Antibody recognition of a yippee-like protein

The surface covered by this antibody Fv was a patch of strands and adjoining loops on Protein yippee-like from Clonostachys, where hydrophobic side chains lay among polar and charged ones. All the structures and binding effects described here were inferred by computation, and none was observed experimentally.

Target sequence: MQIQVPPAVDQQAKVYDCKTCEVPLALERSRIARHNKYQGRDGPAFLFRETSNIHASPPFEMEMTTGRHTVRNISCAKCDALVGWMYVNAPRASEQYKVGNYMLEKELLCEGVEGQHEADSPL

Starting Fv: VH: QVQLVQSGAEVKKPGASVKVSCKASGYTSTDATYNWVRQAPGQGLEWIGVITSDSGASWLDQKFKDRVTITVDKSTSTAYMELSSLRSEDTAVYYCARSEVGYSYLEYWGQGTLVTVSS VL: EIVLTQSPATLSLSPGERATLSCRASESLSYMGQNFLNWFQQKPGQPPKLLIHAASTLESGVPSRFSGSGSGTDFTLTISSLEPEDFAVYFCQQSLRRPRTFGGGTKVEIK

Here is the predicted structure of the unmutated complex.
Amino acid sequence: MQIQVPPAVDQQAKVYDCKTCEVPLALERSRIARHNKYQGRDGPAFLFRETSNIHASPPFEMEMTTGRHTVRNISCAKCDALVGWMYVNAPRASEQYKVGNYMLEKELLCEGVEGQHEADSPL
Amino acid sequence: QVQLVQSGAEVKKPGASVKVSCKASGYTSTDATYNWVRQAPGQGLEWIGVITSDSGASWLDQKFKDRVTITVDKSTSTAYMELSSLRSEDTAVYYCARSEVGYSYLEYWGQGTLVTVSS
Amino acid sequence: EIVLTQSPATLSLSPGERATLSCRASESLSYMGQNFLNWFQQKPGQPPKLLIHAASTLESGVPSRFSGSGSGTDFTLTISSLEPEDFAVYFCQQSLRRPRTFGGGTKVEIK
């Protein structure tokens, strides 16, 4: 019986890049709460524990379907394209797991593989 | 209290290049974006591009990408814009504007630099 | 790129009157409940001066007679009672997408 390489090794290598400039923003292995189907402004969104190559706006309050949150908009540090938001505060205990984490919109990302970015990409 | 002081007016011939400087002072954060905007005589405002001082990354409007280079010297807090292959329609006042990273608005502006392109 | 259309091109009014300036965007400027639309005042020989960001947030030191409103694609700058120093050109500017773009301006002039 041959031992197959687990598919999870290839999944761990997945990177979500800025769609505009292809700089890496987040790793698949940093993605959390994957069973939830989060929605952004223009389609699905993914929640991440960690990101790279981002700038955050000043915090502001926003009414969301799950109540009033405090968030900061997240932009690509290289090209300044908006890519999502981070949670600073949440209204209910059921939402607290989002605080400190990053919601990136799938439509504003493209997929790459860790370690295959151009040499001038910041990480 | 942030101040942006730009280099002085320039008169150039077609085909030449010009380099405009923009020195920042009075800021509390060294990480900033420097935007370049121009205004031809009697005309509206035209955004040229931006550079982020923490990464050195720049983004240029497509109509300028082959003729403009934007740089920043973080040690002197000075941004530069160089426009090459000058034409008469490049005659304009060139402004720099500074914002902190993550801000979506152009709060602080330099005094402007008149570049005149004539034969 | 996003086109901003300002109207009217010229607004002729007397001091003390209300000025209402319109800016319309070719696509929505909304993201996460924020509107990425800014207003600038420009006087001859001067750089633009930021008055309002995020459609309605008044910059520090700008008089309270200035206000901004609107969302999505339609925005308004209002000057409740014109002062002599308010006769200038006003530009809207979007910061949602690159390239950043400006409206063509509204000149507010003395009648």

Residues are numbered sequentially along each chain, without an antibody numbering scheme. Binder residues are marked heavy or light, and all others belong to the target. At the start, the heavy chain lay against H55, P58 and K78. Light CDR-L1 covered the region around F60, N73, L82 and W85, while light CDR-L3 met the loop bearing C79 and D80. Each variant was made from the running best and compared with it.

1. Heavy G102->P + light R100->E was predicted to weaken binding greatly. Heavy G102, in CDR-H3, had skimmed the stretch from H55 to P58, and light R100, in CDR-L3, had formed a salt bridge with D80. The variant could not be placed reliably on the target. Proline may have constrained the loop, and glutamate may have been repelled by D80, but the two effects were not separated. The starting design remained the running best.

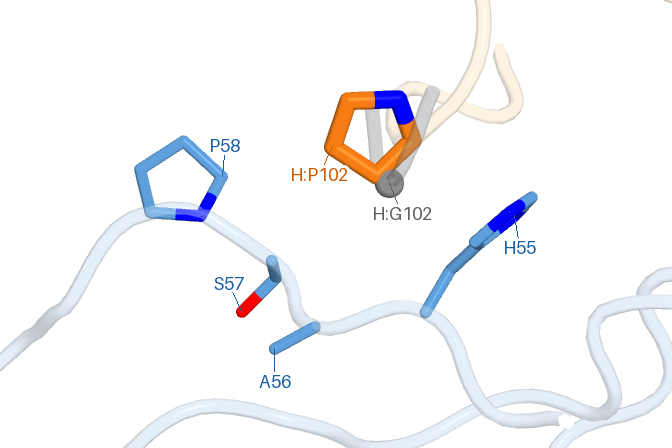
Heavy G102->P beside target H55, A56, S57 and P58, with the old side chain in gray, the new one in orange and target residues in blue. Only one of the repeated predictions is pictured each time, with dashes for its possible hydrogen bonds; some don't hold up in repeat predictions, and the text doesn't count them.

2. Heavy A57->L + heavy Y103->N was expected to enhance affinity. In CDR-H2, leucine rested against K78 as alanine had, perhaps covering more of the lysine's hydrocarbon stem. In CDR-H3, asparagine only grazed P58, where tyrosine had packed, so that ring was apparently dispensable. Light R98 also gained a hydrogen bond to the D80 backbone. Neither edit could be credited alone, and both entered the running best.

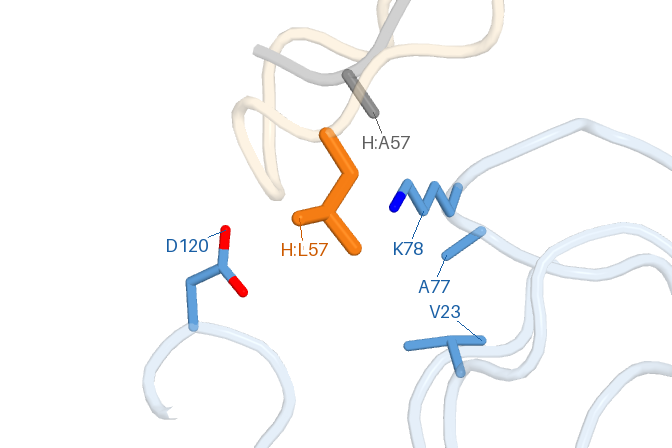
Heavy A57->L with target V23, A77, K78 and D120.

3. Light Y31->K + light L96->K was predicted to diminish binding sharply. Light Y31, in CDR-L1, had packed against N73, L82 and E105 and made hydrogen bonds to E105 and the G84 backbone. Light L96, in CDR-L3, had just reached L82. No dependable model of the new complex emerged. Lysine might pair with E105, but it lacks a flat ring, and two new charges near the hydrophobic L82 were plausibly costly. Both edits were dropped.

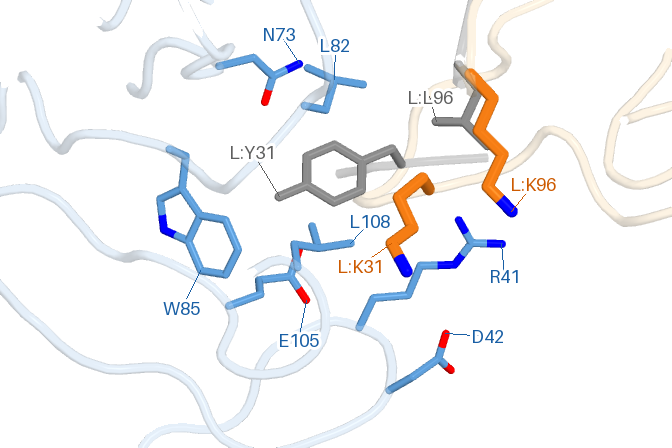
Light Y31->K + light L96->K, laid onto the earlier design's pose, with target R41, N73, L82, W85 and E105.

4. With heavy T52->Y + light Y31->R, the Fv was predicted to bind far more weakly. Heavy T52, in CDR-H2, had lain against H55 and hydrogen-bonded to the A77 backbone, and tyrosine may have been too bulky there. Arginine at light 31 offered hydrogen-bond donors but probably could not reproduce the fit of the aromatic ring. These explanations remained tentative because the binding mode was uncertain. The running best was unchanged.

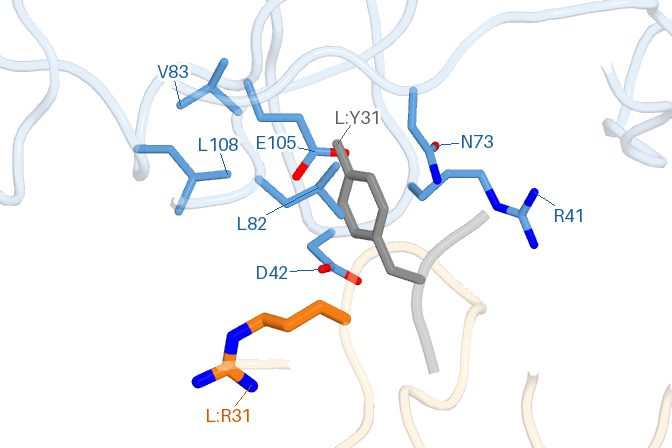
Light Y31->R with target R41, N73, L82 and E105.

5. Heavy D31->E + light F36->Y was predicted to strengthen binding. Heavy 31, in CDR-H1, made no lasting contact with either side chain. At light 36, in CDR-L1, tyrosine preserved the packing against L82 and added a hydrogen bond to N73, as suits a site where a nonpolar residue neighbors an amide. This was the likelier source of the gain, although it was not tested alone. Elsewhere, light R98 exchanged its hydrogen bond to the C79 backbone for one to the K78 backbone. Heavy T52 lost its hydrogen bond to A77, and heavy D54 its bond to H55. Both edits were carried forward.

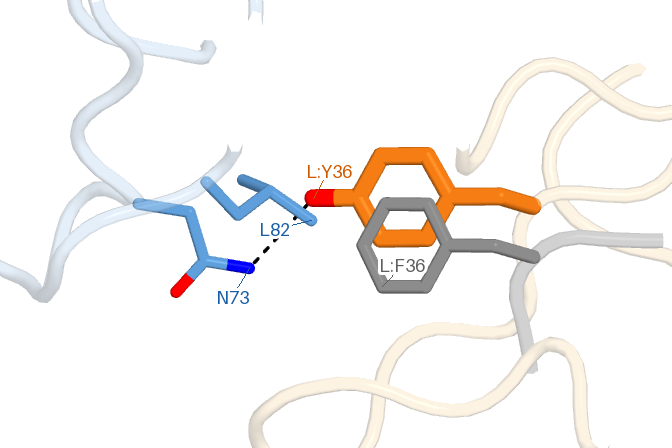
Light F36->Y with target N73 and L82.

6. Light L96->I + light R100->A was predicted to boost binding. Isoleucine settled against L82, which leucine had only brushed, suggesting that branching nearer the backbone suited this spot. Alanine gave up the salt bridge with D80 and made no stable contact. That ion pair was therefore not essential, and its loss alone seemed unlikely to explain variant 1. The two edits joined the running best.

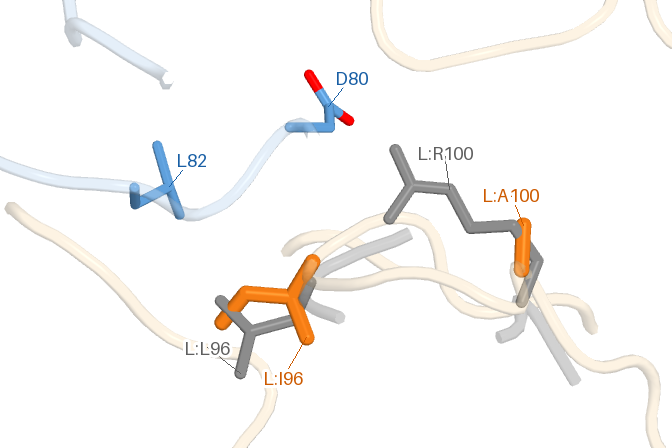
Light L96->I + light R100->A with target D80 and L82.

7. Light S95->H + light R98->L was expected to reduce affinity substantially. Both positions lay in CDR-L3. Histidine, like serine, made only marginal contact with D80. Leucine kept the arginine's packing against C79 and D80 but lost the hydrogen bond to the K78 backbone. The loop may have needed a polar, positive tip as well as a hydrocarbon stem, although the histidine could also have done harm. Neither edit was kept.

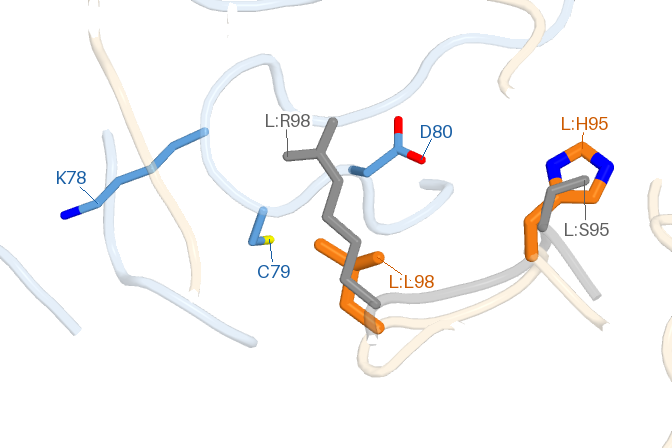
Light R98->L + light S95->H with target K78, C79 and D80.

8. A large predicted weakening of binding followed light Y31->G + light S95->V. In the running best, light Y31 packed against R41, N73, L82, G84 and E105, retained its hydrogen bonds to G84 and E105, and bonded to N73 through its own backbone. Glycine removed the entire side chain, whereas valine replaced a serine that scarcely met D80. The missing tyrosine seemed the likelier cause, but the variant had no trustworthy pose to confirm this. It was discarded.

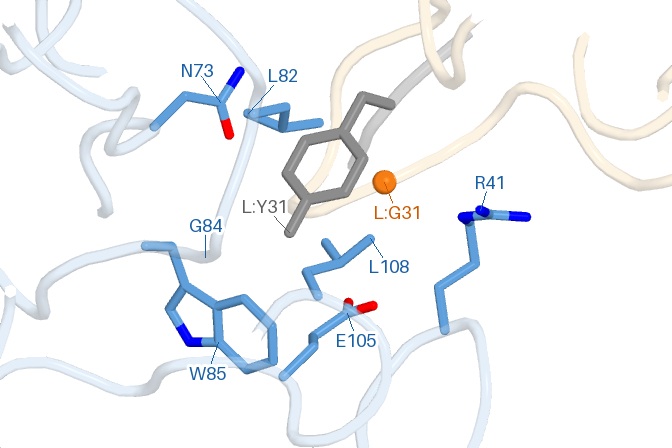
Light Y31->G with target R41, N73, L82, G84 and E105.

9. Light I96->D + light R98->W was predicted to diminish binding severely, and its position on the target was unresolved. Aspartate put a charge where isoleucine had packed against L82. Tryptophan put a rigid, neutral ring where a flexible arginine had lain along C79 and D80 and reached the K78 backbone. Either mismatch could have been responsible, and the running best stood.

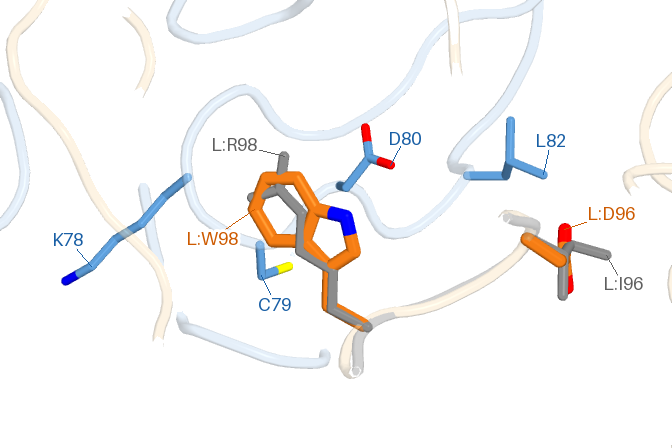
Light R98->W + light I96->D, laid onto the earlier design's pose, with target K78, C79, D80 and L82.

10. The variant heavy N103->M + light M32->L was predicted to bind much more weakly. Methionine at heavy 103 remained at the fringe of P58, as asparagine had. Light M32, in CDR-L1, had reached F60, M62, N73 and W85, but leucine met only M62 and W85. A long, unbranched side chain probably followed this surface better than a branched one of similar hydrophobicity. The edits were not retained.

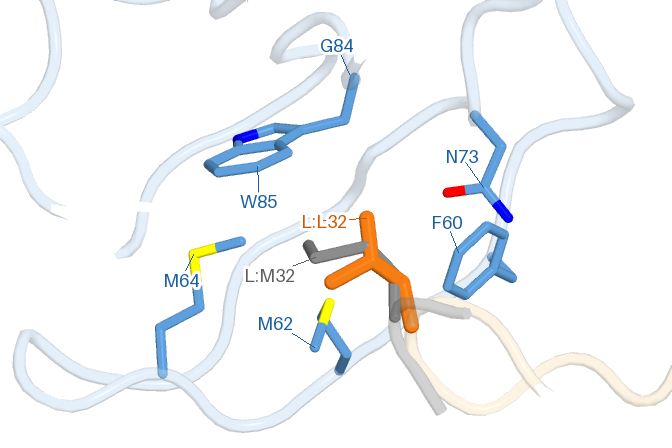
Light M32->L with target F60, M62, N73 and W85.

11. Heavy V101->F + light G33->Y was expected to reduce affinity markedly. Heavy V101, in CDR-H3, had packed against H55, and light G33, in CDR-L1, had lain at the edge of M62. The variant yielded no credible arrangement of the complex. Either large ring might have crowded the interface, and replacing glycine might also have disturbed the shape of its loop. The running best was kept.

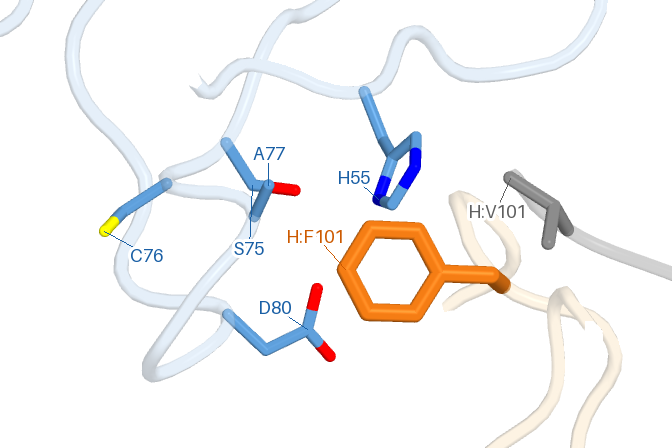
Heavy V101->F with target H55, S75, C76, A77 and D80.

12. For heavy W59->I + light Q34->Y, the prediction was a steep weakening of binding. Heavy 59, in CDR-H2, still packed against C79, and light 34, in CDR-L1, still packed against F60. Light R98, however, gained a salt bridge with D80 while losing its hydrogen bond to the K78 backbone and its packing against C79. The broad tryptophan may have helped hold that arginine in place, though the edits were not tested separately. Both were set aside.

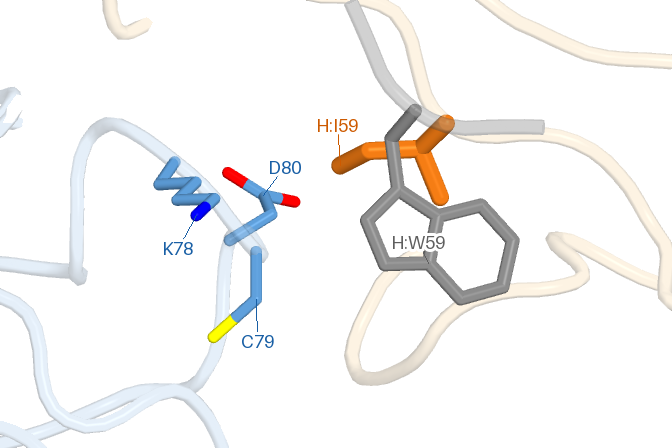
Heavy W59->I with target K78, C79 and D80.

13. Light M32->V + light Q34->F was predicted to diminish binding greatly. Valine kept contact with M62 and W85 but lost F60 and N73, just as leucine had in variant 10, which supported a need for methionine's reach. Phenylalanine met F60, as glutamine had, without finding a new partner. Light R98 again gained a salt bridge with D80, which evidently did not compensate. The running best did not change.

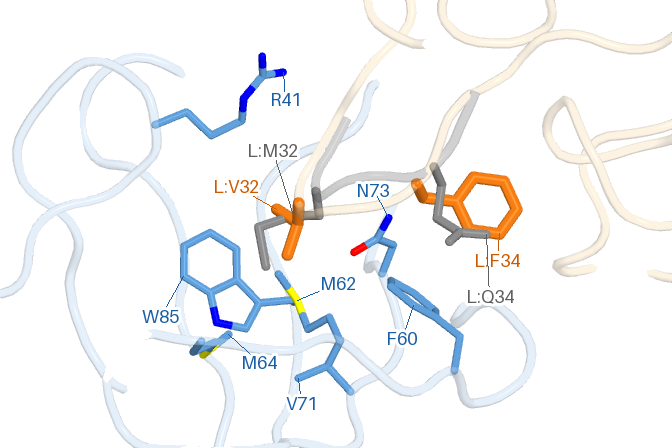
Light M32->V + light Q34->F with target F60, M62, N73 and W85.

14. Heavy N103->I + light R98->Y left the Fv predicted to bind far more weakly, with no well-defined pose. Asparagine at heavy 103 had hardly reached P58, whereas light R98 had engaged K78, C79 and D80. Like leucine and tryptophan, tyrosine lacked arginine's charge and flexible reach, making it the more plausible culprit. A cost from isoleucine could not be excluded, and both edits were dropped.

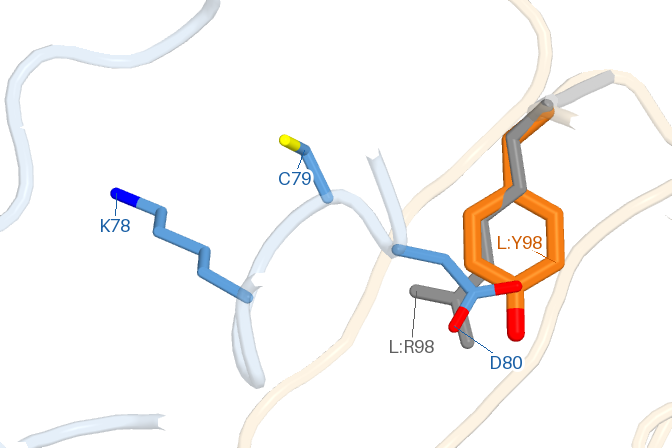
Light R98->Y, laid onto the earlier design's pose, with target K78, C79 and D80.

15. Heavy T52->H + light Y31->W was expected to reduce affinity by a wide margin. Histidine kept the packing against H55 and added packing against A77, with hydrogen bonds to H55 and the A77 backbone. Light R98 gained a salt bridge with D80. Tryptophan packed against N73, L82, V83 and G84, but lost contact with R41 and E105 and all of the tyrosine's hydrogen bonds. Those losses probably outweighed the gains, suggesting that an aromatic ring alone was insufficient. Neither edit was adopted.

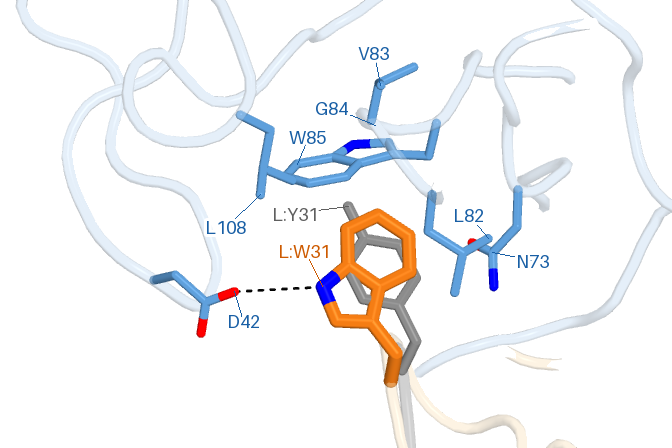
Light Y31->W with target N73, L82, V83, G84 and W85.

The best design overall was variant 6, which carried heavy D31->E + heavy A57->L + heavy Y103->N + light F36->Y + light L96->I + light R100->A. It was predicted to bind much more tightly than the starting Fv, and its interface was modelled with confidence.

Final Fv: VH: QVQLVQSGAEVKKPGASVKVSCKASGYTSTEATYNWVRQAPGQGLEWIGVITSDSGLSWLDQKFKDRVTITVDKSTSTAYMELSSLRSEDTAVYYCARSEVGNSYLEYWGQGTLVTVSS VL: EIVLTQSPATLSLSPGERATLSCRASESLSYMGQNYLNWFQQKPGQPPKLLIHAASTLESGVPSRFSGSGSGTDFTLTISSLEPEDFAVYFCQQSIRRPATFGGGTKVEIK

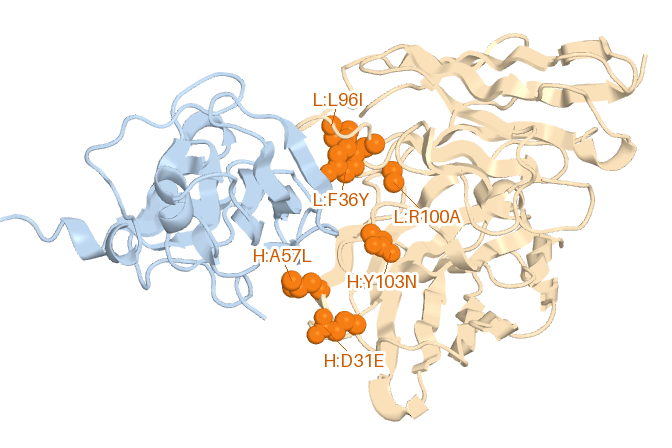
The final complex, with the target in pale blue, the binder in pale orange and side chains that differ from the start as orange spheres.

The predictions favored an interface carried largely by the light chain, although paired edits left individual contributions uncertain. They favored tyrosine at light 31, combining a ring against L82 with hydrogen bonds to G84 and E105, and a flexible methionine at light 32, spanning F60, M62, N73 and W85. Tyrosine at light 36 and isoleucine at light 96 completed the cover of L82, with the tyrosine also bonding to N73. Arginine at light 98 suited the K78 to D80 loop, while light 100 needed no charge. Heavy T52 and heavy V101 supplied compact packing against H55, heavy L57 met K78, and heavy W59 met C79. The predictions argued against replacing light Y31 or light R98, shortening light M32, placing charge beside L82, or adding large rings at light 33 and 34 or near H55. An extra salt bridge to D80 did not make up for packing and hydrogen bonds lost elsewhere.